# Nanobody substitutions against ribosomal protein bL21

The target is the bacterial large ribosomal subunit protein bL21: MFAIIRTGGKQYRVAQNDTLLVEKLDAKEGDTVKFDDVLFAEGGKKASVIGKVVSQLRADKILIMKKKRRKHYKRTIGHRQHLTKVEITEVKSA

The starting binder is a nanobody, numbered sequentially rather than by an antibody scheme: QVQLVESGGGLVQVGGSLRLSCVVSGSISRIIMMGWYRQAPGKRREMVADIDDNDIIFYAGSVKGRFTISRDNAKKTSYLQMNNVKPEDTGVYYCRLISRRYYWGQGTQVTVSS

All structures here are computed, so every effect on binding is a prediction and not a measurement.

## CDR2 and the target's strands

What does asparagine in place of the binder's Asp50 do?

Predicted affinity decreases sharply. In the starting design this CDR2 aspartate only grazes the target's Thr32, yet with asparagine the binder cannot be placed reliably. The side chains are nearly the same shape, so the negative charge may matter, although so light a contact does not explain the loss.

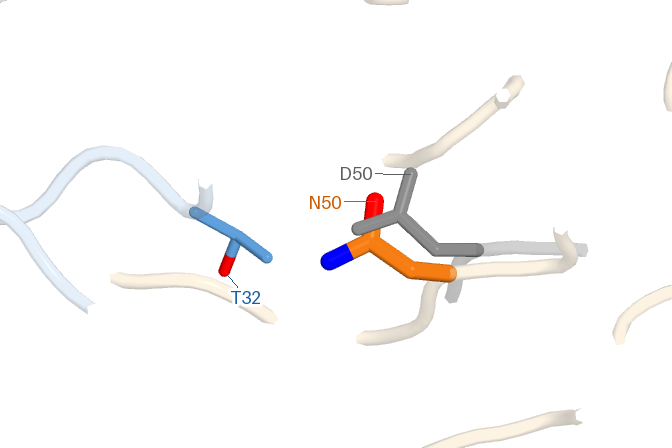
Asparagine in place of Asp50 near the target's Thr32, with the old side chain gray, the new one orange and target residues blue. Throughout, dashed lines are the polar contacts of just the one model drawn; the text counts only contacts that most of the models share.

How does methionine in place of the binder's Asp50 fare?

It is predicted to be strongly deleterious. Methionine is longer and nonpolar, and the faint contact with the target's Thr32 gives way to an uncertain binding position. Both substitutions remove the carboxylate, suggesting that it matters more than its contacts reveal. The starting design remains the running best.

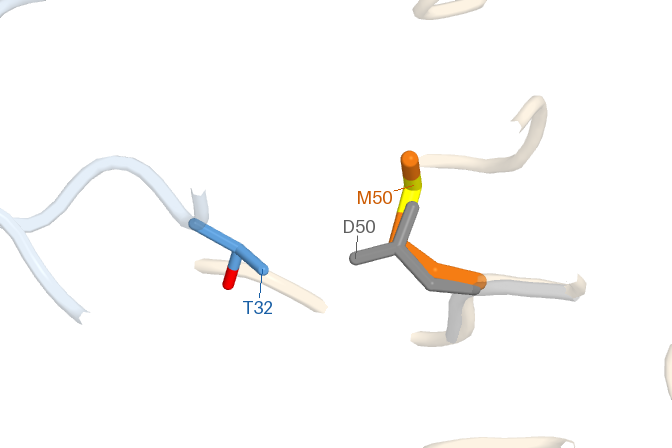
Methionine in place of Asp50 near the target's Thr32, with the variant laid onto the earlier design's pose.

What happens with glutamine in place of the binder's Ile56?

The modelled interface deteriorates greatly. Isoleucine rests against the target's Lys92 and Ala94, whereas the glutamine variant finds no dependable arrangement. A lysine offers a hydrocarbon stem as well as a charged tip, and a polar amide is probably a poor partner for that stem and for alanine's methyl group.

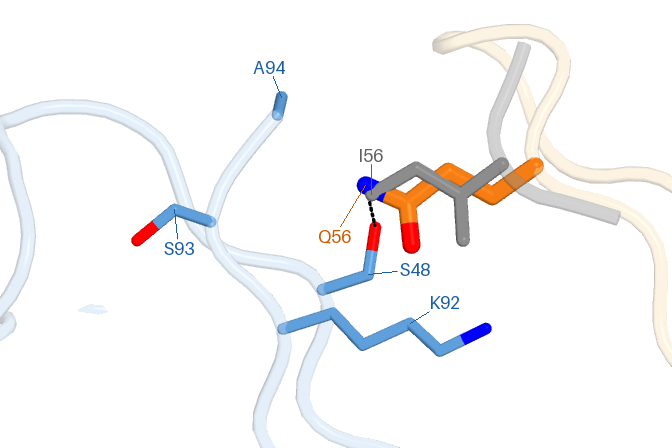
Glutamine in place of Ile56, with the target's Ser48, Lys92 and Ala94.

What follows from leucine in place of the binder's Ile56?

Predicted affinity increases, and this variant becomes the running best. Leucine still leans on the target's Lys92 but leaves Ala94. Elsewhere, the binder's Tyr102 gains contact with the target's Asp26, while the binder's Met33 loses the target's Ile50. Leucine is similarly nonpolar but branches farther from the backbone, which may let the surfaces settle together more comfortably.

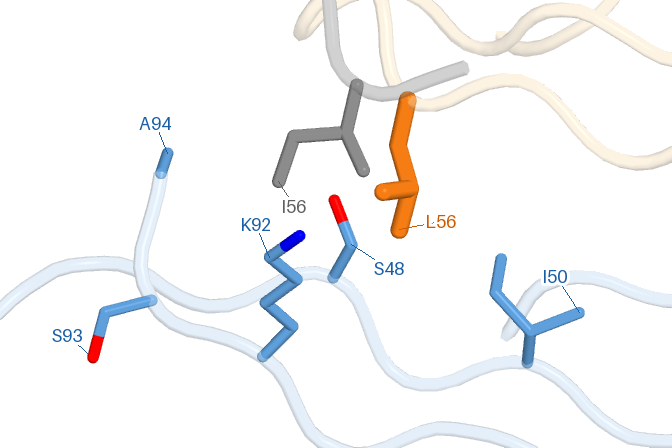
Leucine in place of Ile56, with the target's Ile50, Lys92 and Ala94.

How does serine in place of the binder's Leu56 compare?

Predicted affinity is lower. Serine trades leucine's contact with the target's Lys92 for a hydrogen bond to the target's Ser48. The binder's Met33 also loses its contact with the target's Thr32, the binder's Asp50 its hydrogen bond to that threonine, and the binder's Tyr102 its contact with the target's Asp26. The new bond apparently cannot make up for these losses, so leucine stays.

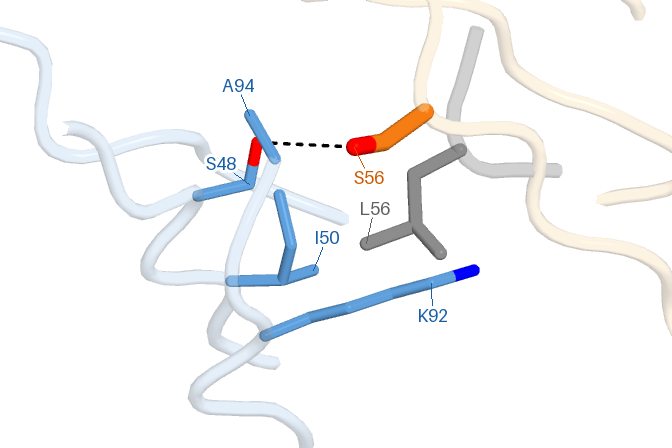
Serine in place of Leu56, with the target's Ser48, Ile50 and Lys92.

What is the effect of tyrosine in place of the binder's Phe58?

Predicted affinity is much lower. Both CDR2 rings lie against the target's Ile50 and Glu90, so the contacts do not account for the difference. Tyrosine adds only a hydroxyl, which may crowd the site or be costly to strip of water beside the nonpolar isoleucine.

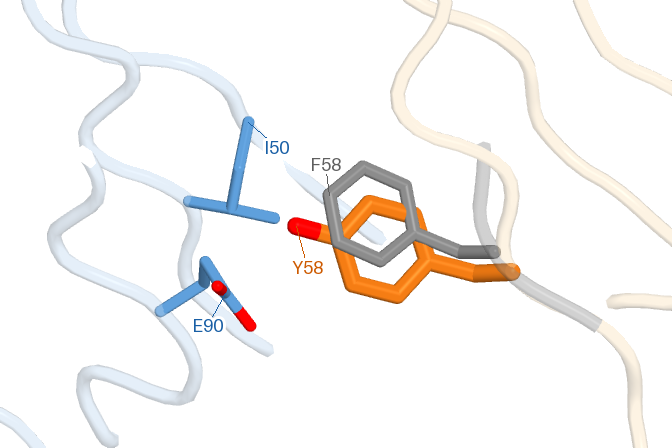
Tyrosine in place of Phe58, with the target's Ile50 and Glu90.

What does aspartate in place of the binder's Asn54 bring?

The modelled interface deteriorates severely. Asparagine hydrogen-bonds to the target's Ser48 and touches its Ala94, while aspartate leaves the binder's position in doubt. CDR2 already carries Asp52 and Asp53, and another negative charge so close to them may disturb the loop.

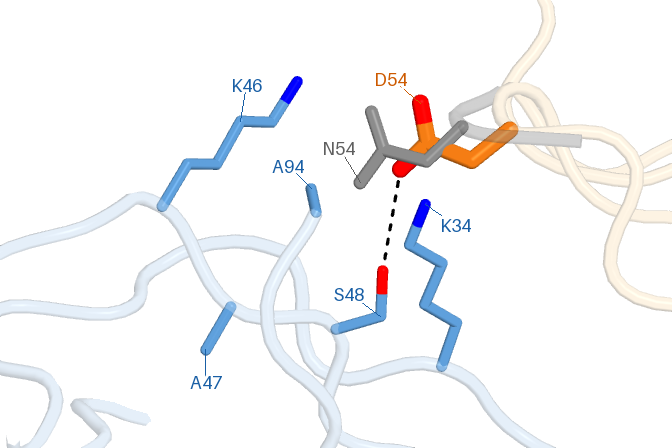
Aspartate in place of Asn54, with the target's Lys46, Ser48 and Ala94.

## CDR1 and CDR3 beside the target's Lys34

How does the design respond to phenylalanine in place of the binder's Ile32?

Predicted affinity decreases. The CDR1 isoleucine sits against the target's Lys34 and Asp36, and phenylalanine meets the same residues. The contacts leave the result unexplained, though a broad, rigid ring may fit here less well than a compact aliphatic group.

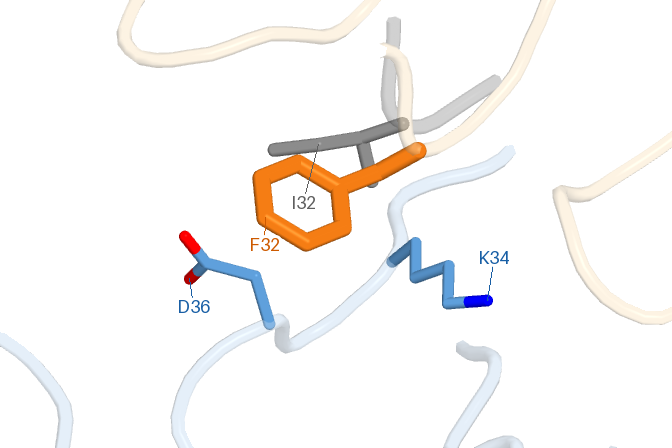
Phenylalanine in place of Ile32, with the target's Lys34 and Asp36.

What comes of histidine in place of the binder's Tyr102?

This substitution is predicted to be highly deleterious. The CDR3 tyrosine lies across the target's Asp26 and Val33, and with histidine no trustworthy placement emerges. A smaller, more polar ring probably covers the valine less effectively. The leucine variant is still the running best.

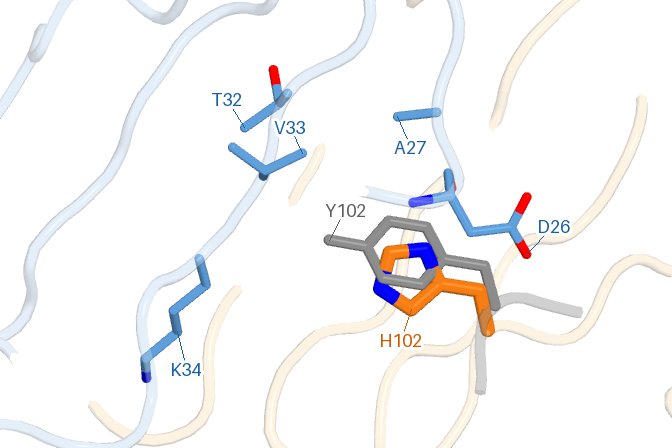
Histidine in place of Tyr102, with the target's Asp26 and Val33.

## The CDR2 face and the CDR3 loop

What happens with tyrosine in place of the binder's Asn54?

It is predicted to be roughly neutral and is not carried forward. Tyrosine gives up the hydrogen bond to the target's Ser48, keeps the contact with its Ala94 and reaches its Lys46. The added contact may offset the lost bond. Since a bulky ring is tolerated, aspartate's effect more likely reflects charge than size.

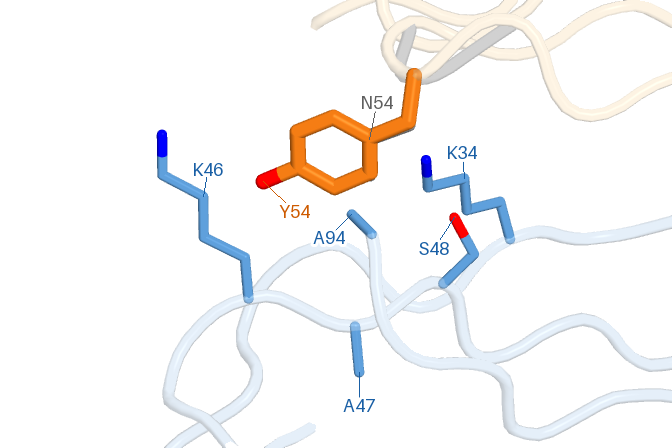
Tyrosine in place of Asn54, with the target's Lys46, Ser48 and Ala94.

How does lysine in place of the binder's Arg100 fare?

Predicted affinity is higher, making this variant the running best, with Leu56 retained. Neither side chain at this CDR3 position keeps a lasting contact with the target, and both are positively charged. The contacts offer no explanation, though an indirect effect on the loop is possible.

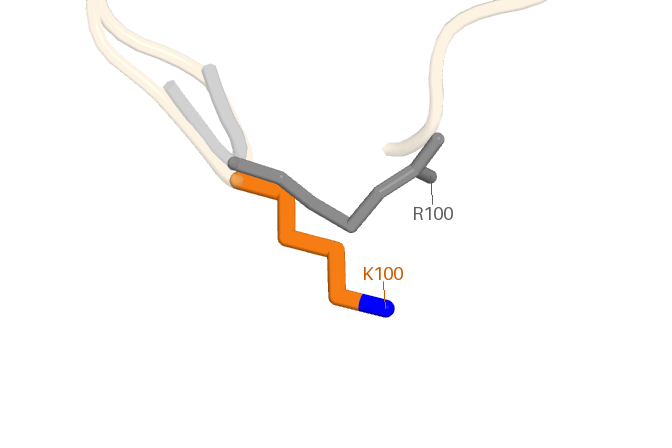
Lysine in place of Arg100, with no target residue close enough to be drawn.

What does leucine in place of the binder's Asn54 do?

Predicted affinity is essentially unchanged, so asparagine stays. In the running best, asparagine hydrogen-bonds to the target's Ser48 and Lys46 backbone and touches its Ala94. Leucine instead nestles against the target's Lys46, Ala47 and Ala94.

The binder's Leu56 also gains the target's Ala94, but the binder's Met33 and Asp50 lose the target's Thr32, and the binder's Tyr102 loses the target's Asp26. As with tyrosine, surface contact seems able to stand in for hydrogen bonding without a net gain.

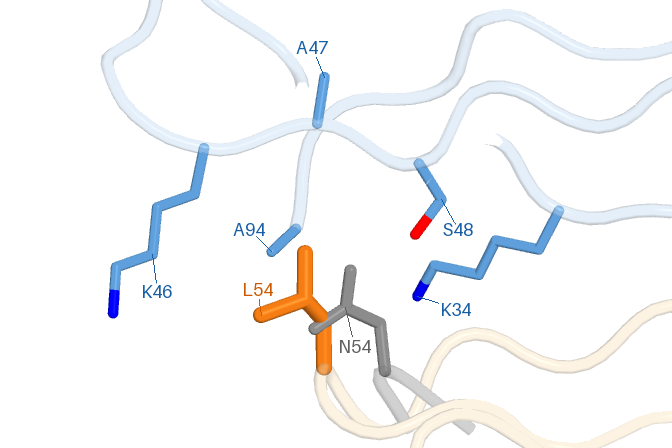
Leucine in place of Asn54, with the target's Lys46, Ala47, Ser48 and Ala94.

What is the result of threonine in place of the binder's Leu56?

Predicted affinity decreases steeply. In the running best, leucine now lies against the target's Glu90, and the threonine variant has no well-defined position on the target. Threonine is shorter and carries a hydroxyl. Together with glutamine and serine, it suggests that polar side chains suit this spot poorly.

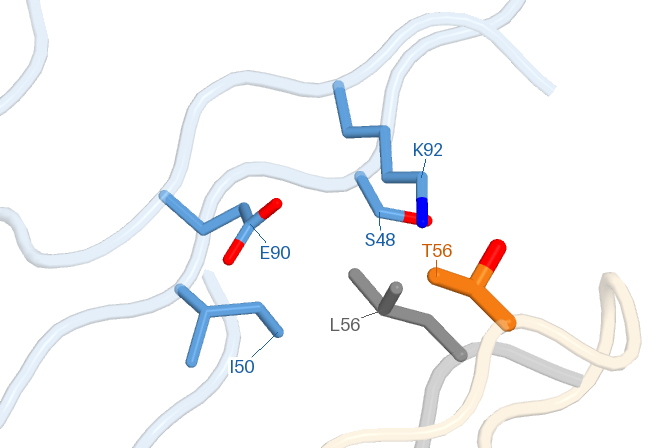
Threonine in place of Leu56, with the target's Ile50, Glu90 and Lys92.

How does methionine in place of the binder's Phe58 compare?

The modelled interface improves, and Met58 joins Leu56 and Lys100 in the running best. Phenylalanine by now contacts just the target's Ile50, and methionine does the same, while the binder's Tyr102 loses the target's Asp26. The contacts alone do not explain the gain. A flexible, nonpolar chain may mould to the isoleucine better than either ring, and it avoids tyrosine's hydroxyl.

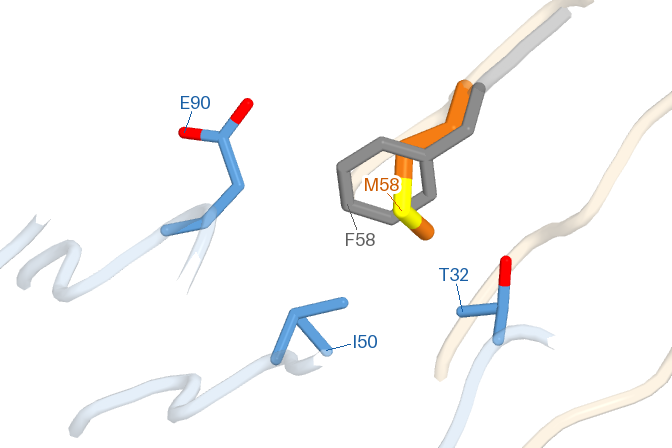
Methionine in place of Phe58, with the target's Thr32, Ile50 and Glu90.

## Positions across the CDRs

What follows from glycine in place of the binder's Ser29?

Predicted affinity stays about level, and serine is kept. Neither residue at this CDR1 position engages the target consistently. Removing the side chain therefore costs no stable contact, and glycine's extra flexibility brings no evident benefit.

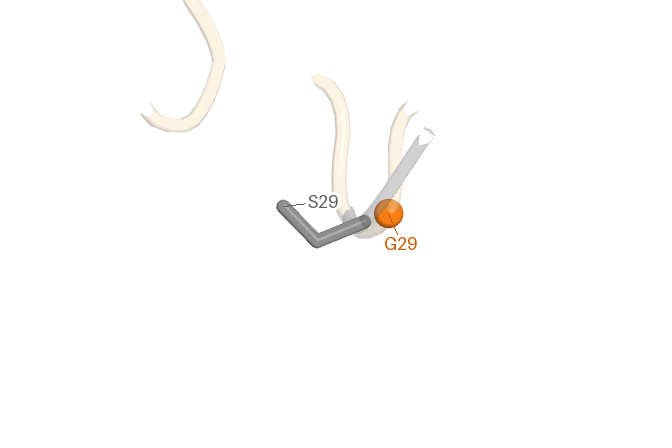
Glycine in place of Ser29, with no target residue near enough to be drawn.

What is the effect of serine in place of the binder's Tyr102?

The modelled interface deteriorates. Tyrosine covers the target's Val33, whereas serine holds no persistent contact and the binder docks differently. Along with histidine, this suggests that a large ring helps hold CDR3 against the valine. Tyrosine stays.

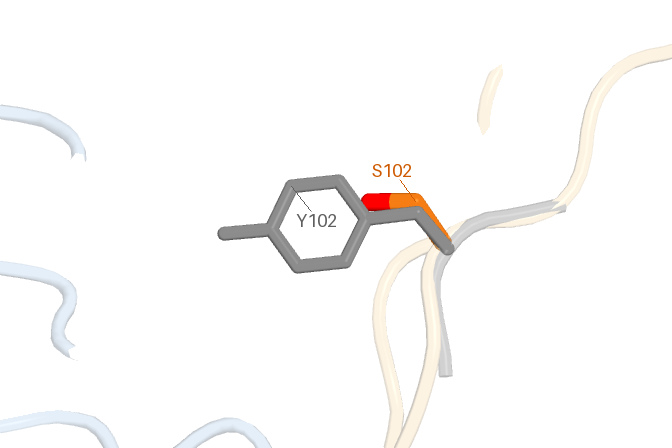
Serine in place of Tyr102, with the old binder laid onto the new pose and no target residue close enough to be drawn.

What happens with proline in place of the binder's Leu56?

It is predicted to be deleterious, so leucine is retained. The binder adopts a different pose, in which proline meets the target's Lys46, Ala47 and Ala94 instead of leucine's partner, Glu90. Proline is nonpolar but short, and it constrains the backbone. This position therefore seems to need suitable reach and shape as well as nonpolar character.

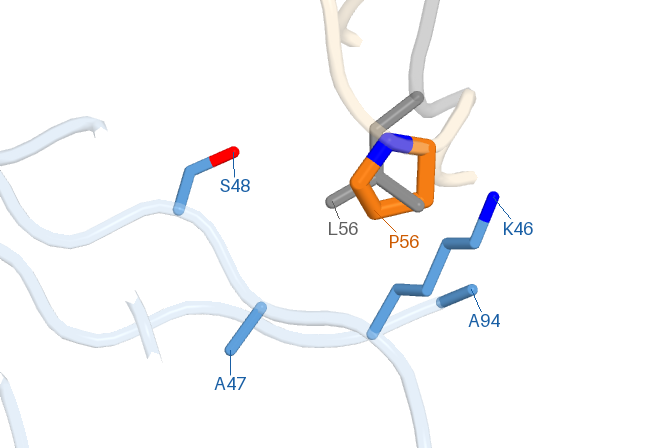
Proline in place of Leu56, with the target's Lys46, Ala47 and Ala94 and the old binder laid onto the new pose.

## What bL21 wants from a binder

The best design overall has leucine in place of Ile56, methionine in place of Phe58 and lysine in place of Arg100: QVQLVESGGGLVQVGGSLRLSCVVSGSISRIIMMGWYRQAPGKRREMVADIDDNDLIMYAGSVKGRFTISRDNAKKTSYLQMNNVKPEDTGVYYCRLISKRYYWGQGTQVTVSS

Its predicted affinity is much higher than that of the starting design, and its interface is modelled with confidence.

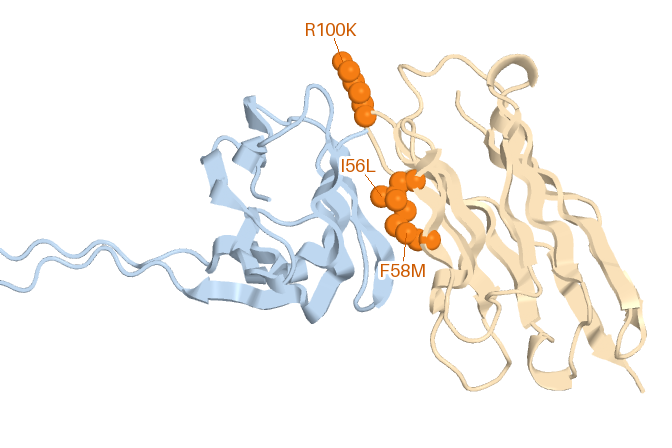
The whole final complex, with the target pale blue, the binder pale orange and the side chains that differ from the start as orange spheres.

The predictions favor a binder that complements the charges along the target's Glu29 to Asp36 stretch. The binder's Arg44, Arg45 and Arg30 form salt bridges with the target's Glu29, Asp31 and Asp36, respectively, although Arg45 also lies near the like-charged Lys28 of the target. The binder's Asp52 and Asp53 pair with the target's Lys34, and the binder's Tyr37 and Arg96 hydrogen-bond to the backbone of the target's Thr32. These binder residues were never varied, so their importance is inferred from contacts alone.

Among the binder positions tested, the predictions favor aspartate at 50, which ends up hydrogen-bonded to the target's Thr32. They also favor well-fitted, largely nonpolar side chains: isoleucine at 32 against the target's Lys34 and Asp36, leucine at 56 against its Glu90, methionine at 58 against its Ile50, and tyrosine at 102 against its Val33. Binder position 54 accepts asparagine, tyrosine or leucine, and position 29 accepts serine or glycine. Lysine is preferred to arginine at 100, for no visible reason.

On the binder, the predictions argue against removing the carboxylate at 50, adding one at 54, or placing a polar residue or proline at 56. They likewise disfavor phenylalanine at 32, tyrosine at 58 and a smaller, more polar side chain at 102.